Q: One residue stands out on this target: an acidic glutamate on a helix, with oily side chains close by. What does a binder need in order to settle around it? The target is an ABM domain-containing protein from Chloroflexota, and the binder is an antibody Fv.
Target sequence: MYARVVTIYVKPGSMDEGINIYESSIVPAMKKQLGFKGTTLLANKDTNTALSISLWETEADMQAGEASGYLQTQFAKAAQLFTAPPANAHYEVAVQV
Starting antibody, heavy then light chain: VH: EVQLVESGGGLVQPGRSLRLSCAASGFTFSKNPMHWVRQAPGKGLEWVSGISGTGGITDYADSVKGRFTISRDNAKNSLYLQMNSLRAEDTALYYCAKIDTNFLDLANYSAYWGQGTLVTVSS VL: DIQMTQSPSSLSASVGDRVTITCRASQSIYAFLNWFQHKPGKAPKLLIYGAKWLQSGVPSRFSGSGSGTDFTLTISSLQPEDFATYYCQQTYNATKLTFGQGTKLEIK

Predicted starting complex, target first:
């Protein structure tokens, strides 16, 4: 199982709007991708930072989901809220409880 | 360091064929879509063709569709453009390009171009 | 196909001027837009990606704005080295990357 971790920086006061876009547009798009196993959005309103942690059955599924134009389009809907370019990192899930 | 080196350009007669090559290095070639972009004398940049990292998805500008074929050999880190039924309007400098489109990783976004290879189609 | 229309096709300006170049897409491309600088005898150079993000090593006098169908490249204080042709490029259709027709910037 693999994880994609996206670090997101938003304008002060816009976190709730970003969470709404994530829940209404980005999550449904992830659910349509092969091998999707779940996602968590962590939000810190003090630093205006969020982490999107999505889980995928295989590394190939994670990479194909990332390349999806539909998923990228949904993510782009939040772009007006970003204060820095989002950063992406890939991990193998070593321990999950 | 990312490097893209085009070759195979030259002078050809209309109706003939030419094959362009691009040698890639400095990145994981098989994970990256690749593109051909051309510039005719006195004209702007025109996107010609693109290919997915696996080679399974290709697309073409309408002006070349049916005449040009993009391909790649991931074992050789090489991109190709087979140009058939060449016309005078295909005369251009042809660039090999790696242009990121990944909106999930804008922090690592890049675009790299070769120096181009000149194709002249003339009687 | 997504058509990209730039305006103006050419312009003349003096060193120190504020320069604005516009790009319009035939359909919404959200923020899937790049700006390139192209000088004779050189490969194109990425200036702005994602409509507004400045590429590393590009001077801060360059900025980009817009989303949807209307986009702007601004040079806040024109320098002699900014003579070039500027192109917008949509990346919304990642398999068919179309360019605007270009804007040639000349110094008076």
């Amino acid at each position: 199982m693999y994880a994609r971790v996206v670090t997101i920086y938003v304008k002060p006061g816009s976190m709730d709007e970003g969470i709404n876009i994530y829940e209404s547009s980005i999550v449904p798009a992830m659910k349509k991708q092969l091998g999707f196993k779940g996602t968590t959005l962590l939000a810190n309103k003090d630093t205006n930072t969020a982490l999107s942690i999505s889980l995928w059955e295989t590394e190939a599924d994670m990479q194909a989901g990332e390349a999806s134009g539909y998923l990228q389009t949904q993510f782009a809907k939040a772009a007006q809220l970003f204060t820095a370019p989002p950063a992406n990192a890939h991990y193998e899930v070593a321990v999950q409880v | 360091e990312v490097q893209l080196v085009e070759s195979g350009g030259g002078l050809v007669q209309p109706g003939r064929s030419l094959r362009l090559s691009c040698a890639a290095s400095g990145f994981t070639f098989s994970k990256n879509p690749m593109h051909w972009v051309r510039q005719a004398p006195g004209k702007g940049l025109e996107w010609v063709s693109g290919i997915s990292g696996t080679g399974g998805i290709t697309d073409y500008a309408d002006s070349v569709k049916g005449r040009f074929t993009i391909s790649r050999d991931n074992a050789k880190n090489s991109l190709y453009l087979q140009m058939n039924s060449l016309r005078a309007e295909d005369t251009a400098l042809y660039y090999c390009a790696k242009i990121d489109t990944n909106f999930l990783d804008l922090a690592n976004y890049s675009a790299y171009w070769g120096q181009g290879t000149l194709v002249t189609v003339s009687s | 196909d997504i058509q990209m229309t730039q305006s103006p096709s050419s312009l003349s300006a003096s060193v120190g001027d504020r320069v604005t170049i516009t790009c319009r897409a035939s359909q919404s491309i959200y923020a899937f837009l790049n700006w390139f600088q192209h000088k004779p005898g050189k490969a194109p150079k990425l200036l702005i990606y994602g409509a507004k993000w400045l590429q590393s090593g590009v001077p801060s006098r360059f900025s980009g704005s817009g989303s949807g169908t209307d986009f702007t490249l601004t040079i806040s204080s024109l320098q002699p080295e900014d003579f070039a042709t500027y192109y917008c490029q949509q990346t919304y259709n990642a398999t068919k990357l179309t360019f605007g027709q270009g804007t040639k910037l000349e110094i008076k």

A: That glutamate is Glu66. In the starting model H:Asn102, in heavy-chain CDR3, hydrogen-bonds to it, and H:Leu104 packs against it as well as Leu71 and Phe75. The same loop runs on to Pro85, Pro86 and Asn88, while the light chain covers Thr73, Ala76 and the loop around Phe82. Prefixes H: and L: mark the antibody chains, each numbered straight along its sequence; residues without a prefix belong to the target. Structures and binding outcomes here are all computed estimates, not measurements, so whether any design really binds is unknown.

Q: Take the first step, in heavy CDR3. How do H:leucine 104 to methionine and H:aspartate 105 to asparagine change binding?

A: Together they are predicted to boost it, and the pair becomes the parent sequence. H:Met104 still packs on Glu66, Leu71 and Phe75, and its backbone adds a hydrogen bond to Asn88. H:Asn105 keeps the old side-chain hydrogen bond to the backbone of Asn88. Nearby, H:Asn102 gains a bond to Gln72. Methionine probably suits this spot because it is as nonpolar as leucine, but the two mutations are not separated.

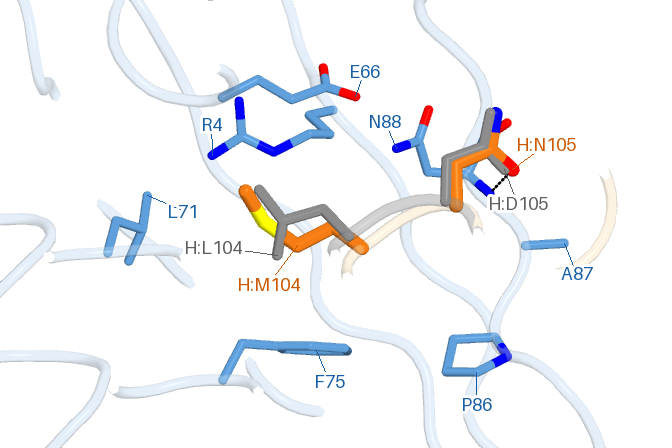
In this close-up of H:leucine 104 to methionine and H:aspartate 105 to asparagine, the old side chains are gray, the new ones orange, and target residues including Glu66, Leu71, Phe75 and Asn88 blue. The close-ups each come from a single predicted structure, whose polar contacts are dashed; some don't hold up in repeat predictions, and the text doesn't count them.

Q: Next, H:alanine 107 to phenylalanine, late in CDR3, with L:lysine 52 to histidine in light CDR2. Do they raise binding?

A: They don't; predicted binding falls far below the parent sequence, which stays as it was. H:Ala107 had packed on Pro85 and Ala87 and shared a backbone-to-backbone hydrogen bond with Pro86. L:Lys52 only grazed Ala79, Gln80 and Phe82. The model cannot place either replacement reliably, so there are no new contacts to compare. Phenylalanine is far bulkier than alanine and may not fit here, though the histidine could share the blame.

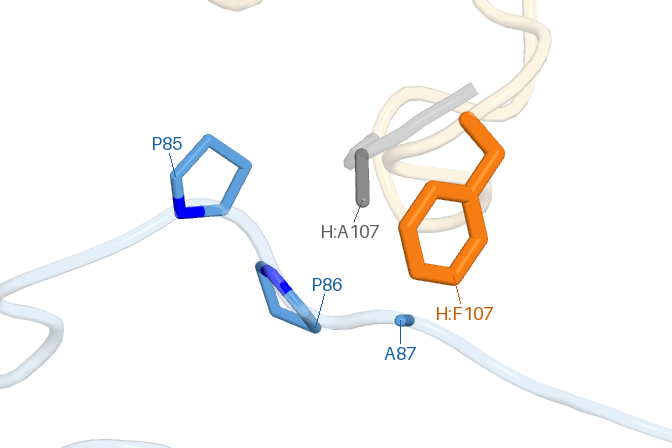
Close-up of H:alanine 107 to phenylalanine, laid onto the earlier design's pose, with target Pro85, Pro86 and Ala87.

Q: Now three mutations: H:serine 110 to asparagine near the end of CDR3, plus L:tyrosine 30 to asparagine and L:phenylalanine 32 to methionine in light CDR1. Is affinity left intact?

A: No, predicted affinity increases, and all three join the parent sequence. L:Tyr30 packed on Thr73 and Lys77; L:Asn30 packs on Ala76 and Lys77 and hydrogen-bonds to the backbone of Thr73. L:Met32 keeps the contacts with Gln72, Thr73 and Ala76, while position H:110 has no steady target contact either way. H:Met104 now also packs on Arg4 and Val6 but gives up its backbone bond to Asn88, to which H:Asn105 adds a second bond. The polar asparagine at L:30 may help, but the gain belongs to the set.

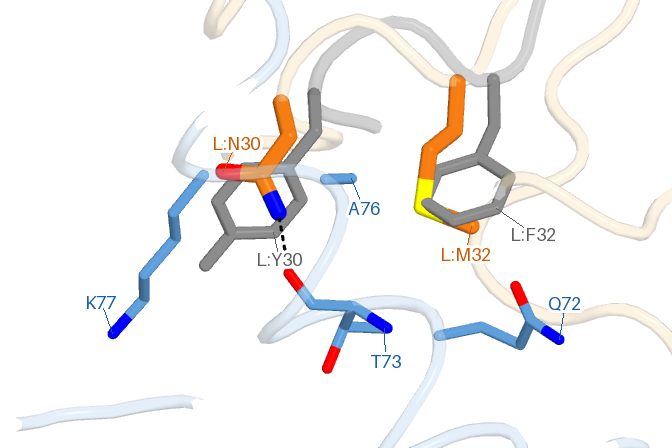
Close-up of L:tyrosine 30 to asparagine and L:phenylalanine 32 to methionine beside target Gln72, Thr73, Ala76 and Lys77.

Q: Back in heavy CDR3, how do H:asparagine 102 to valine, H:asparagine 105 to threonine and H:alanine 107 to valine change binding, in brief?

A: They are predicted to erode it badly, so the parent sequence holds. There, H:Asn102 bonds to Glu66 and Gln72, H:Asn105 bonds to Asn88 through both its backbone and side chain, and H:Ala107 sits against Ala87 and pairs with Pro86 by backbone. None of the three new residues gets a trustworthy position. One likely cost is that valine's side chain cannot hydrogen-bond to Glu66 or Gln72.

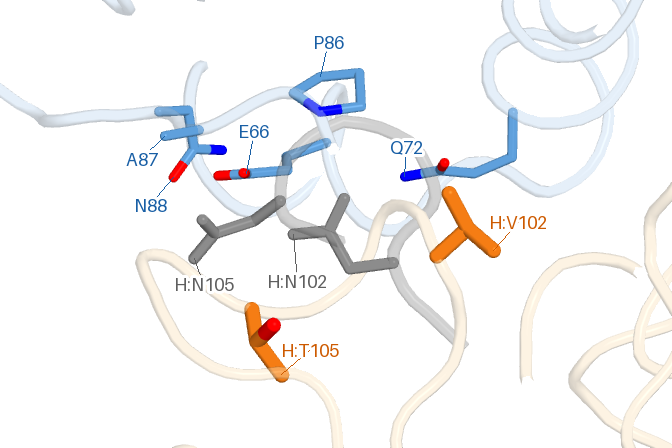
Close-up of H:asparagine 102 to valine and H:asparagine 105 to threonine, laid onto the earlier design's pose, with target Glu66, Gln72 and Asn88.

Q: Does binding rise with H:asparagine 102 to arginine, H:leucine 106 to phenylalanine and H:alanine 107 to isoleucine, all in that loop?

A: It doesn't; the prediction is much lower, and the parent sequence is kept. H:Leu106 had packed on Pro85 and Pro86 and shared a backbone-to-backbone bond with Pro86, between the roles of H:Asn102 and H:Ala107 already described. The model settles on no dependable pose for the replacements. Arginine's positive charge should attract Glu66, so charge doesn't explain the loss. All three side chains are larger than the old ones, and crowding is a possible reason.

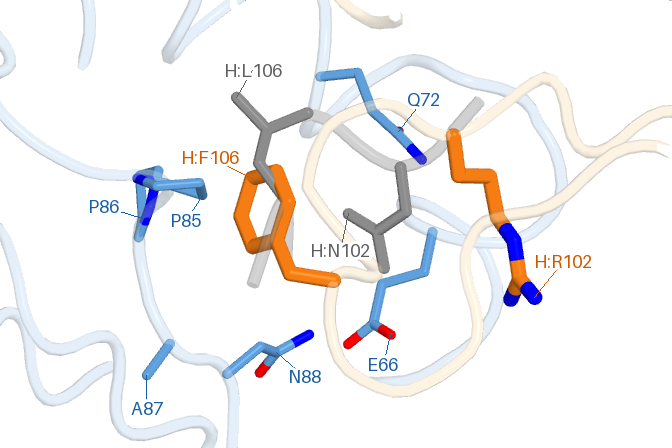
Close-up of H:asparagine 102 to arginine and H:leucine 106 to phenylalanine near target Glu66, Gln72, Pro85 and Pro86.

Q: Would H:asparagine 102 to aspartate, H:asparagine 105 to serine and L:lysine 52 to leucine leave affinity intact?

A: No, affinity is predicted to drop sharply, and the parent sequence stands. H:Asp102 keeps a bond to Gln72 but puts a negative charge close to Glu66, and that repulsion probably hurts. H:Ser105 still packs on Asn88 but loses both hydrogen bonds. L:Leu52 has no steady contact, where lysine bonded to the backbone of Phe82. A new salt bridge from H:Lys31 to Glu59 doesn't make up for the losses.

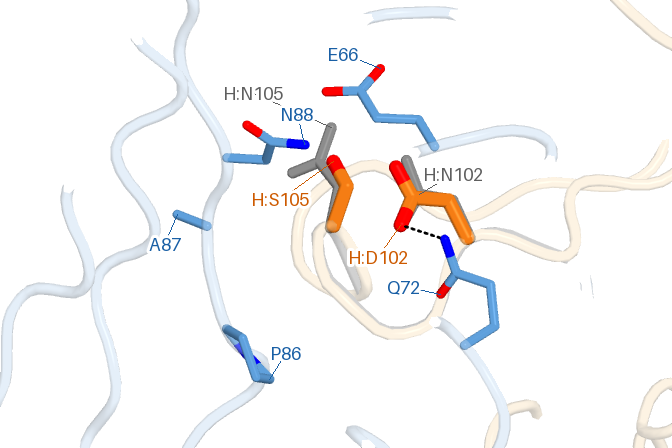
Close-up of H:asparagine 102 to aspartate and H:asparagine 105 to serine with target Glu66, Gln72 and Asn88.

Q: On the light chain, how do L:lysine 52 to histidine and L:tyrosine 92 to aspartate, in CDR2 and CDR3, change binding?

A: They are predicted to erode it by a wide margin; the parent sequence doesn't change. L:His52 merely brushes Ala79, without lysine's bond to the Phe82 backbone. L:Asp92 hydrogen-bonds to Thr73, where tyrosine had packed on it. Histidine is shorter than lysine, which may explain the lost bond, but the pair doesn't show which mutation costs more.

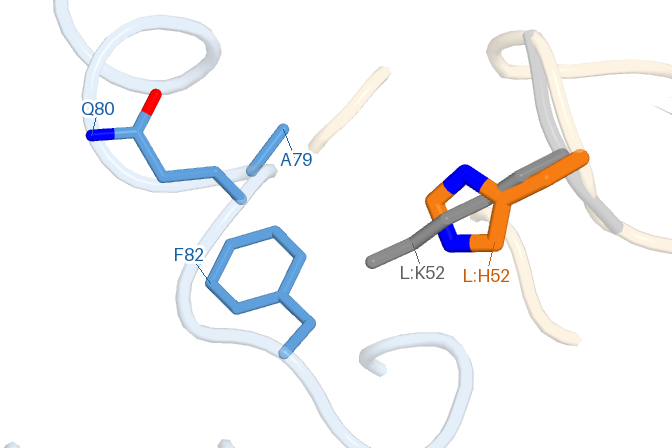
Close-up of L:lysine 52 to histidine near target Ala79, Gln80 and Phe82.

Q: Do H:leucine 106 to arginine in heavy CDR3 and L:asparagine 30 to leucine in light CDR1 raise binding?

A: They don't; predicted binding is far lower, and the parent sequence remains. H:Arg106 reaches Tyr9, bonding to it and packing on it, and still touches Pro85, but both contacts with Pro86 disappear. L:Leu30 packs on Thr73 and Ala76 without asparagine's hydrogen bond. H:Phe103 also loses its backbone bond to Gln72. A charged arginine is probably a poor substitute for leucine against prolines.

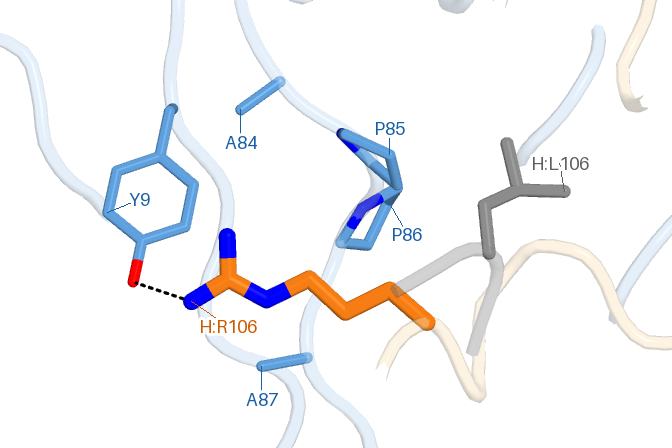
Close-up of H:leucine 106 to arginine with target Tyr9, Pro85 and Pro86.

Q: Consider L:tyrosine 49 to phenylalanine in the framework, with L:asparagine 93 to aspartate and L:alanine 94 to serine in CDR3. Is affinity intact?

A: No, predicted affinity increases, and the three mutations enter the parent sequence. The contacts don't explain why. L:Tyr49 only skimmed Pro85, and L:Phe49 touches nothing steadily. Position L:93 has no lasting target contact before or after, and L:Ser94 makes just a faint touch on Gly69.

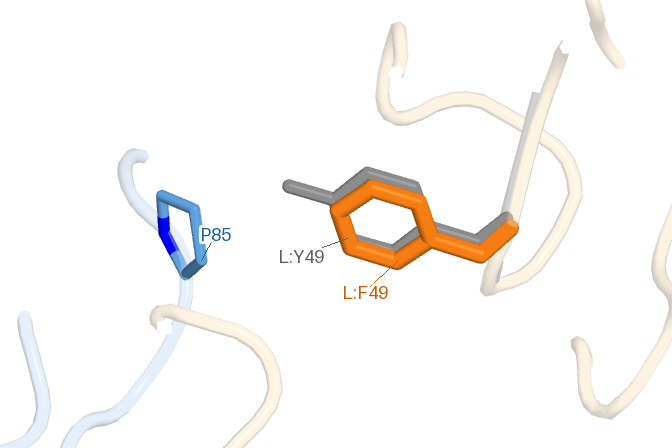
Close-up of L:tyrosine 49 to phenylalanine near target Pro85.

Q: What do H:asparagine 105 to glycine and H:leucine 106 to phenylalanine do to binding?

A: The prediction is severe erosion, and the parent sequence is retained. Neither new residue can be located with confidence. Glycine has no side chain to replace the one that bonds to the backbone of Asn88, a probable part of the loss. Phenylalanine also takes the place of the leucine that packs on Pro85 and Pro86, so the blame can't be divided.

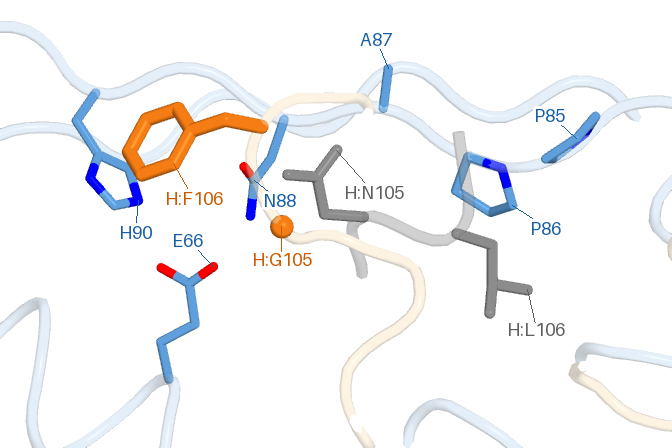
Close-up of H:asparagine 105 to glycine and H:leucine 106 to phenylalanine, laid onto the earlier design's pose, with target Pro85, Pro86 and Asn88.

Q: Does H:asparagine 105 to aspartate, paired with L:tyrosine 92 to phenylalanine, raise binding?

A: It doesn't; predicted binding is about flat, and the parent sequence is not replaced. H:Asp105 holds the bond to the backbone of Asn88 and packs there, though the second bond to that residue goes. L:Phe92 packs on Thr73 just as tyrosine did, plausibly because it keeps the aromatic ring.

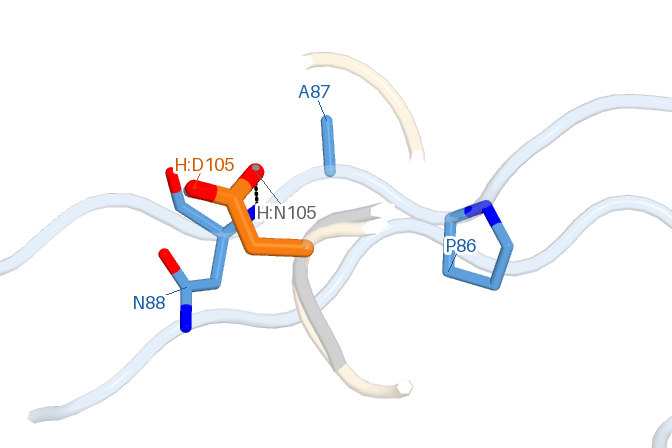
Close-up of H:asparagine 105 to aspartate with target Pro86, Ala87 and Asn88.

Q: Is affinity intact after H:lysine 31 to phenylalanine in heavy CDR1 and L:asparagine 30 to tryptophan in light CDR1?

A: No, affinity is predicted to drop, though less drastically than in the worst steps; the parent sequence stays. H:Lys31 formed a salt bridge with Glu59 and packed on Gln63. H:Phe31 keeps only the packing, since it has no charge to offer Glu59, a likely cost. L:Trp30 packs on Lys77 but loses the bond to the Thr73 backbone and the contact with Ala76.

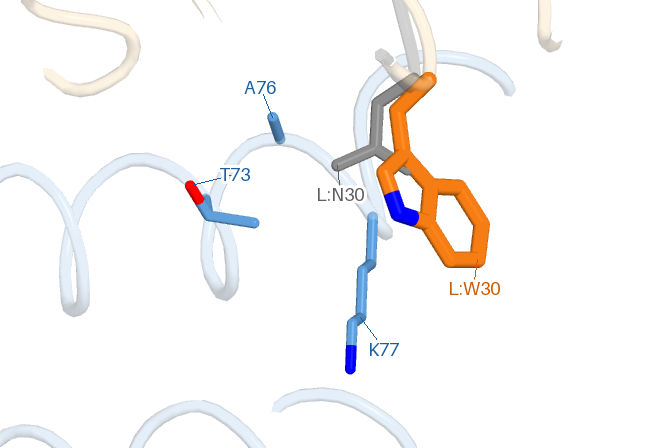
Close-up of L:asparagine 30 to tryptophan beside target Thr73, Ala76 and Lys77.

Q: How do L:lysine 52 to arginine, L:tyrosine 92 to glutamate and L:serine 94 to arginine change binding?

A: They are predicted to erode it, and the parent sequence is unchanged. Yet L:Arg52 bonds to the backbones of both Ala79 and Phe82, and L:Arg94 bonds to the backbone of Ala67 and packs on Gln72. L:Glu92 swaps tyrosine's packing on Thr73 for a hydrogen bond, and L:Asn30 loses its own bond there. Losing the aromatic ring at L:92 may matter, but the step doesn't isolate it.

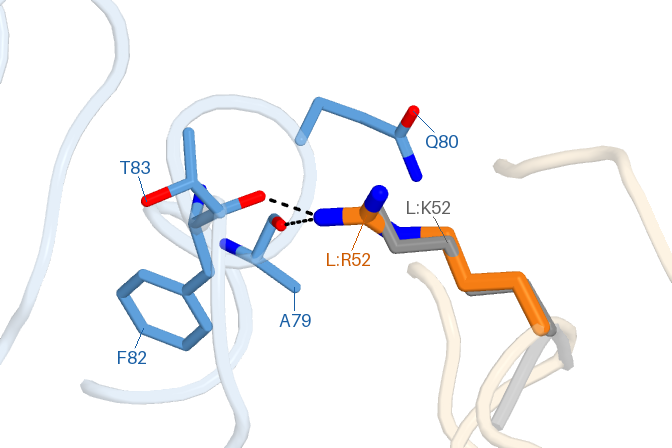
Close-up of L:lysine 52 to arginine near target Ala79, Gln80, Phe82 and Thr83.

Q: Do H:alanine 107 to isoleucine and L:tyrosine 92 to glutamine raise binding?

A: They don't; the prediction is lower, so the parent sequence survives. H:Ile107 keeps the backbone pairing with Pro86 and packs on Pro85 as well as Ala87. L:Gln92 still packs on Thr73, while L:Asn30 again loses its hydrogen bond. These contacts don't settle the cause; isoleucine's extra bulk is one possibility.

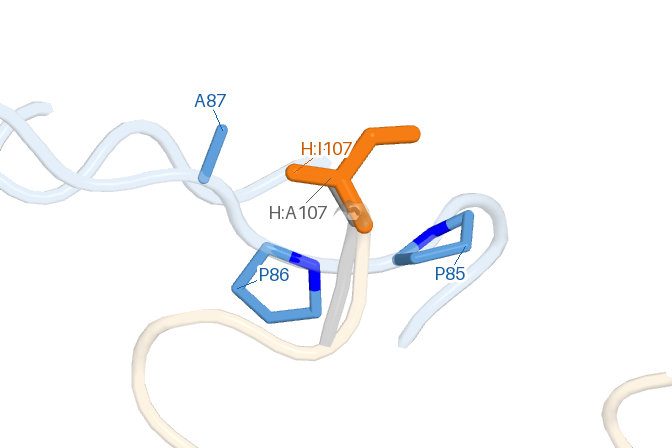
Close-up of H:alanine 107 to isoleucine with target Pro85, Pro86 and Ala87.

Q: And H:asparagine 102 to threonine, H:phenylalanine 103 to glutamate and H:asparagine 105 to aspartate: is affinity intact?

A: No, predicted affinity drops steeply, and the parent sequence is kept. H:Phe103 had packed on Phe75, Ala76 and Ala79, with its backbone bonded to Gln72. The model offers no firm placement for any of the three new residues. A charged glutamate is probably unwelcome against that oily patch, though the threonine may contribute too.

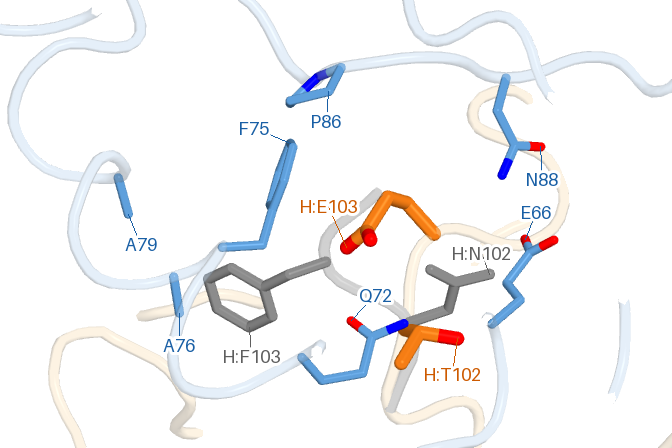
Close-up of H:phenylalanine 103 to glutamate and H:asparagine 102 to threonine, laid onto the earlier design's pose, with target Glu66, Gln72, Phe75, Ala76 and Ala79.

Q: Which design comes out on top?

A: The parent sequence set by the L:49, L:93 and L:94 step, which also carries the mutations at H:104, H:105, H:110, L:30 and L:32. It is predicted to bind far better than the starting antibody.
Best design, heavy then light chain: VH: EVQLVESGGGLVQPGRSLRLSCAASGFTFSKNPMHWVRQAPGKGLEWVSGISGTGGITDYADSVKGRFTISRDNAKNSLYLQMNSLRAEDTALYYCAKIDTNFMNLANYNAYWGQGTLVTVSS VL: DIQMTQSPSSLSASVGDRVTITCRASQSINAMLNWFQHKPGKAPKLLIFGAKWLQSGVPSRFSGSGSGTDFTLTISSLQPEDFATYYCQQTYDSTKLTFGQGTKLEIK

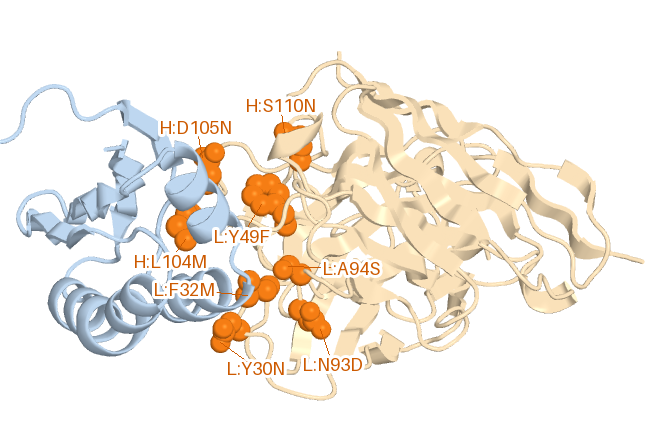
The whole final complex, with the target pale blue, the binder pale orange, and side chains that differ from the start shown as orange spheres.

Q: So what does this target want from a binder?

A: The predictions favor a heavy CDR3 that changes character along its length. At H:102 they favor asparagine, neutral and polar, facing Glu66 and Gln72; valine, arginine, aspartate and threonine all appear in steps that fall badly, always with other mutations. H:103 should stay aromatic and H:104 nonpolar, for the patch around Leu71, Phe75 and Ala76. H:105 wants a side chain that bonds to the Asn88 backbone: asparagine or aspartate serves, while glycine, serine and threonine occur only in failing sets. Leucine at H:106 suits the prolines, and small alanine at H:107 looks safer than anything bulkier.

Around that core, H:Lys31 pairs with Glu59, L:Asn30 bonds to the Thr73 backbone, L:Met32 packs beside it, and L:Lys52 reaches the Phe82 backbone. L:92 appears to prefer an aromatic ring. What to avoid is acid beside Glu66, charge against the oily patch or the prolines, and bulk at H:107. Since most mutations were tried in company, these remain leanings, not proofs.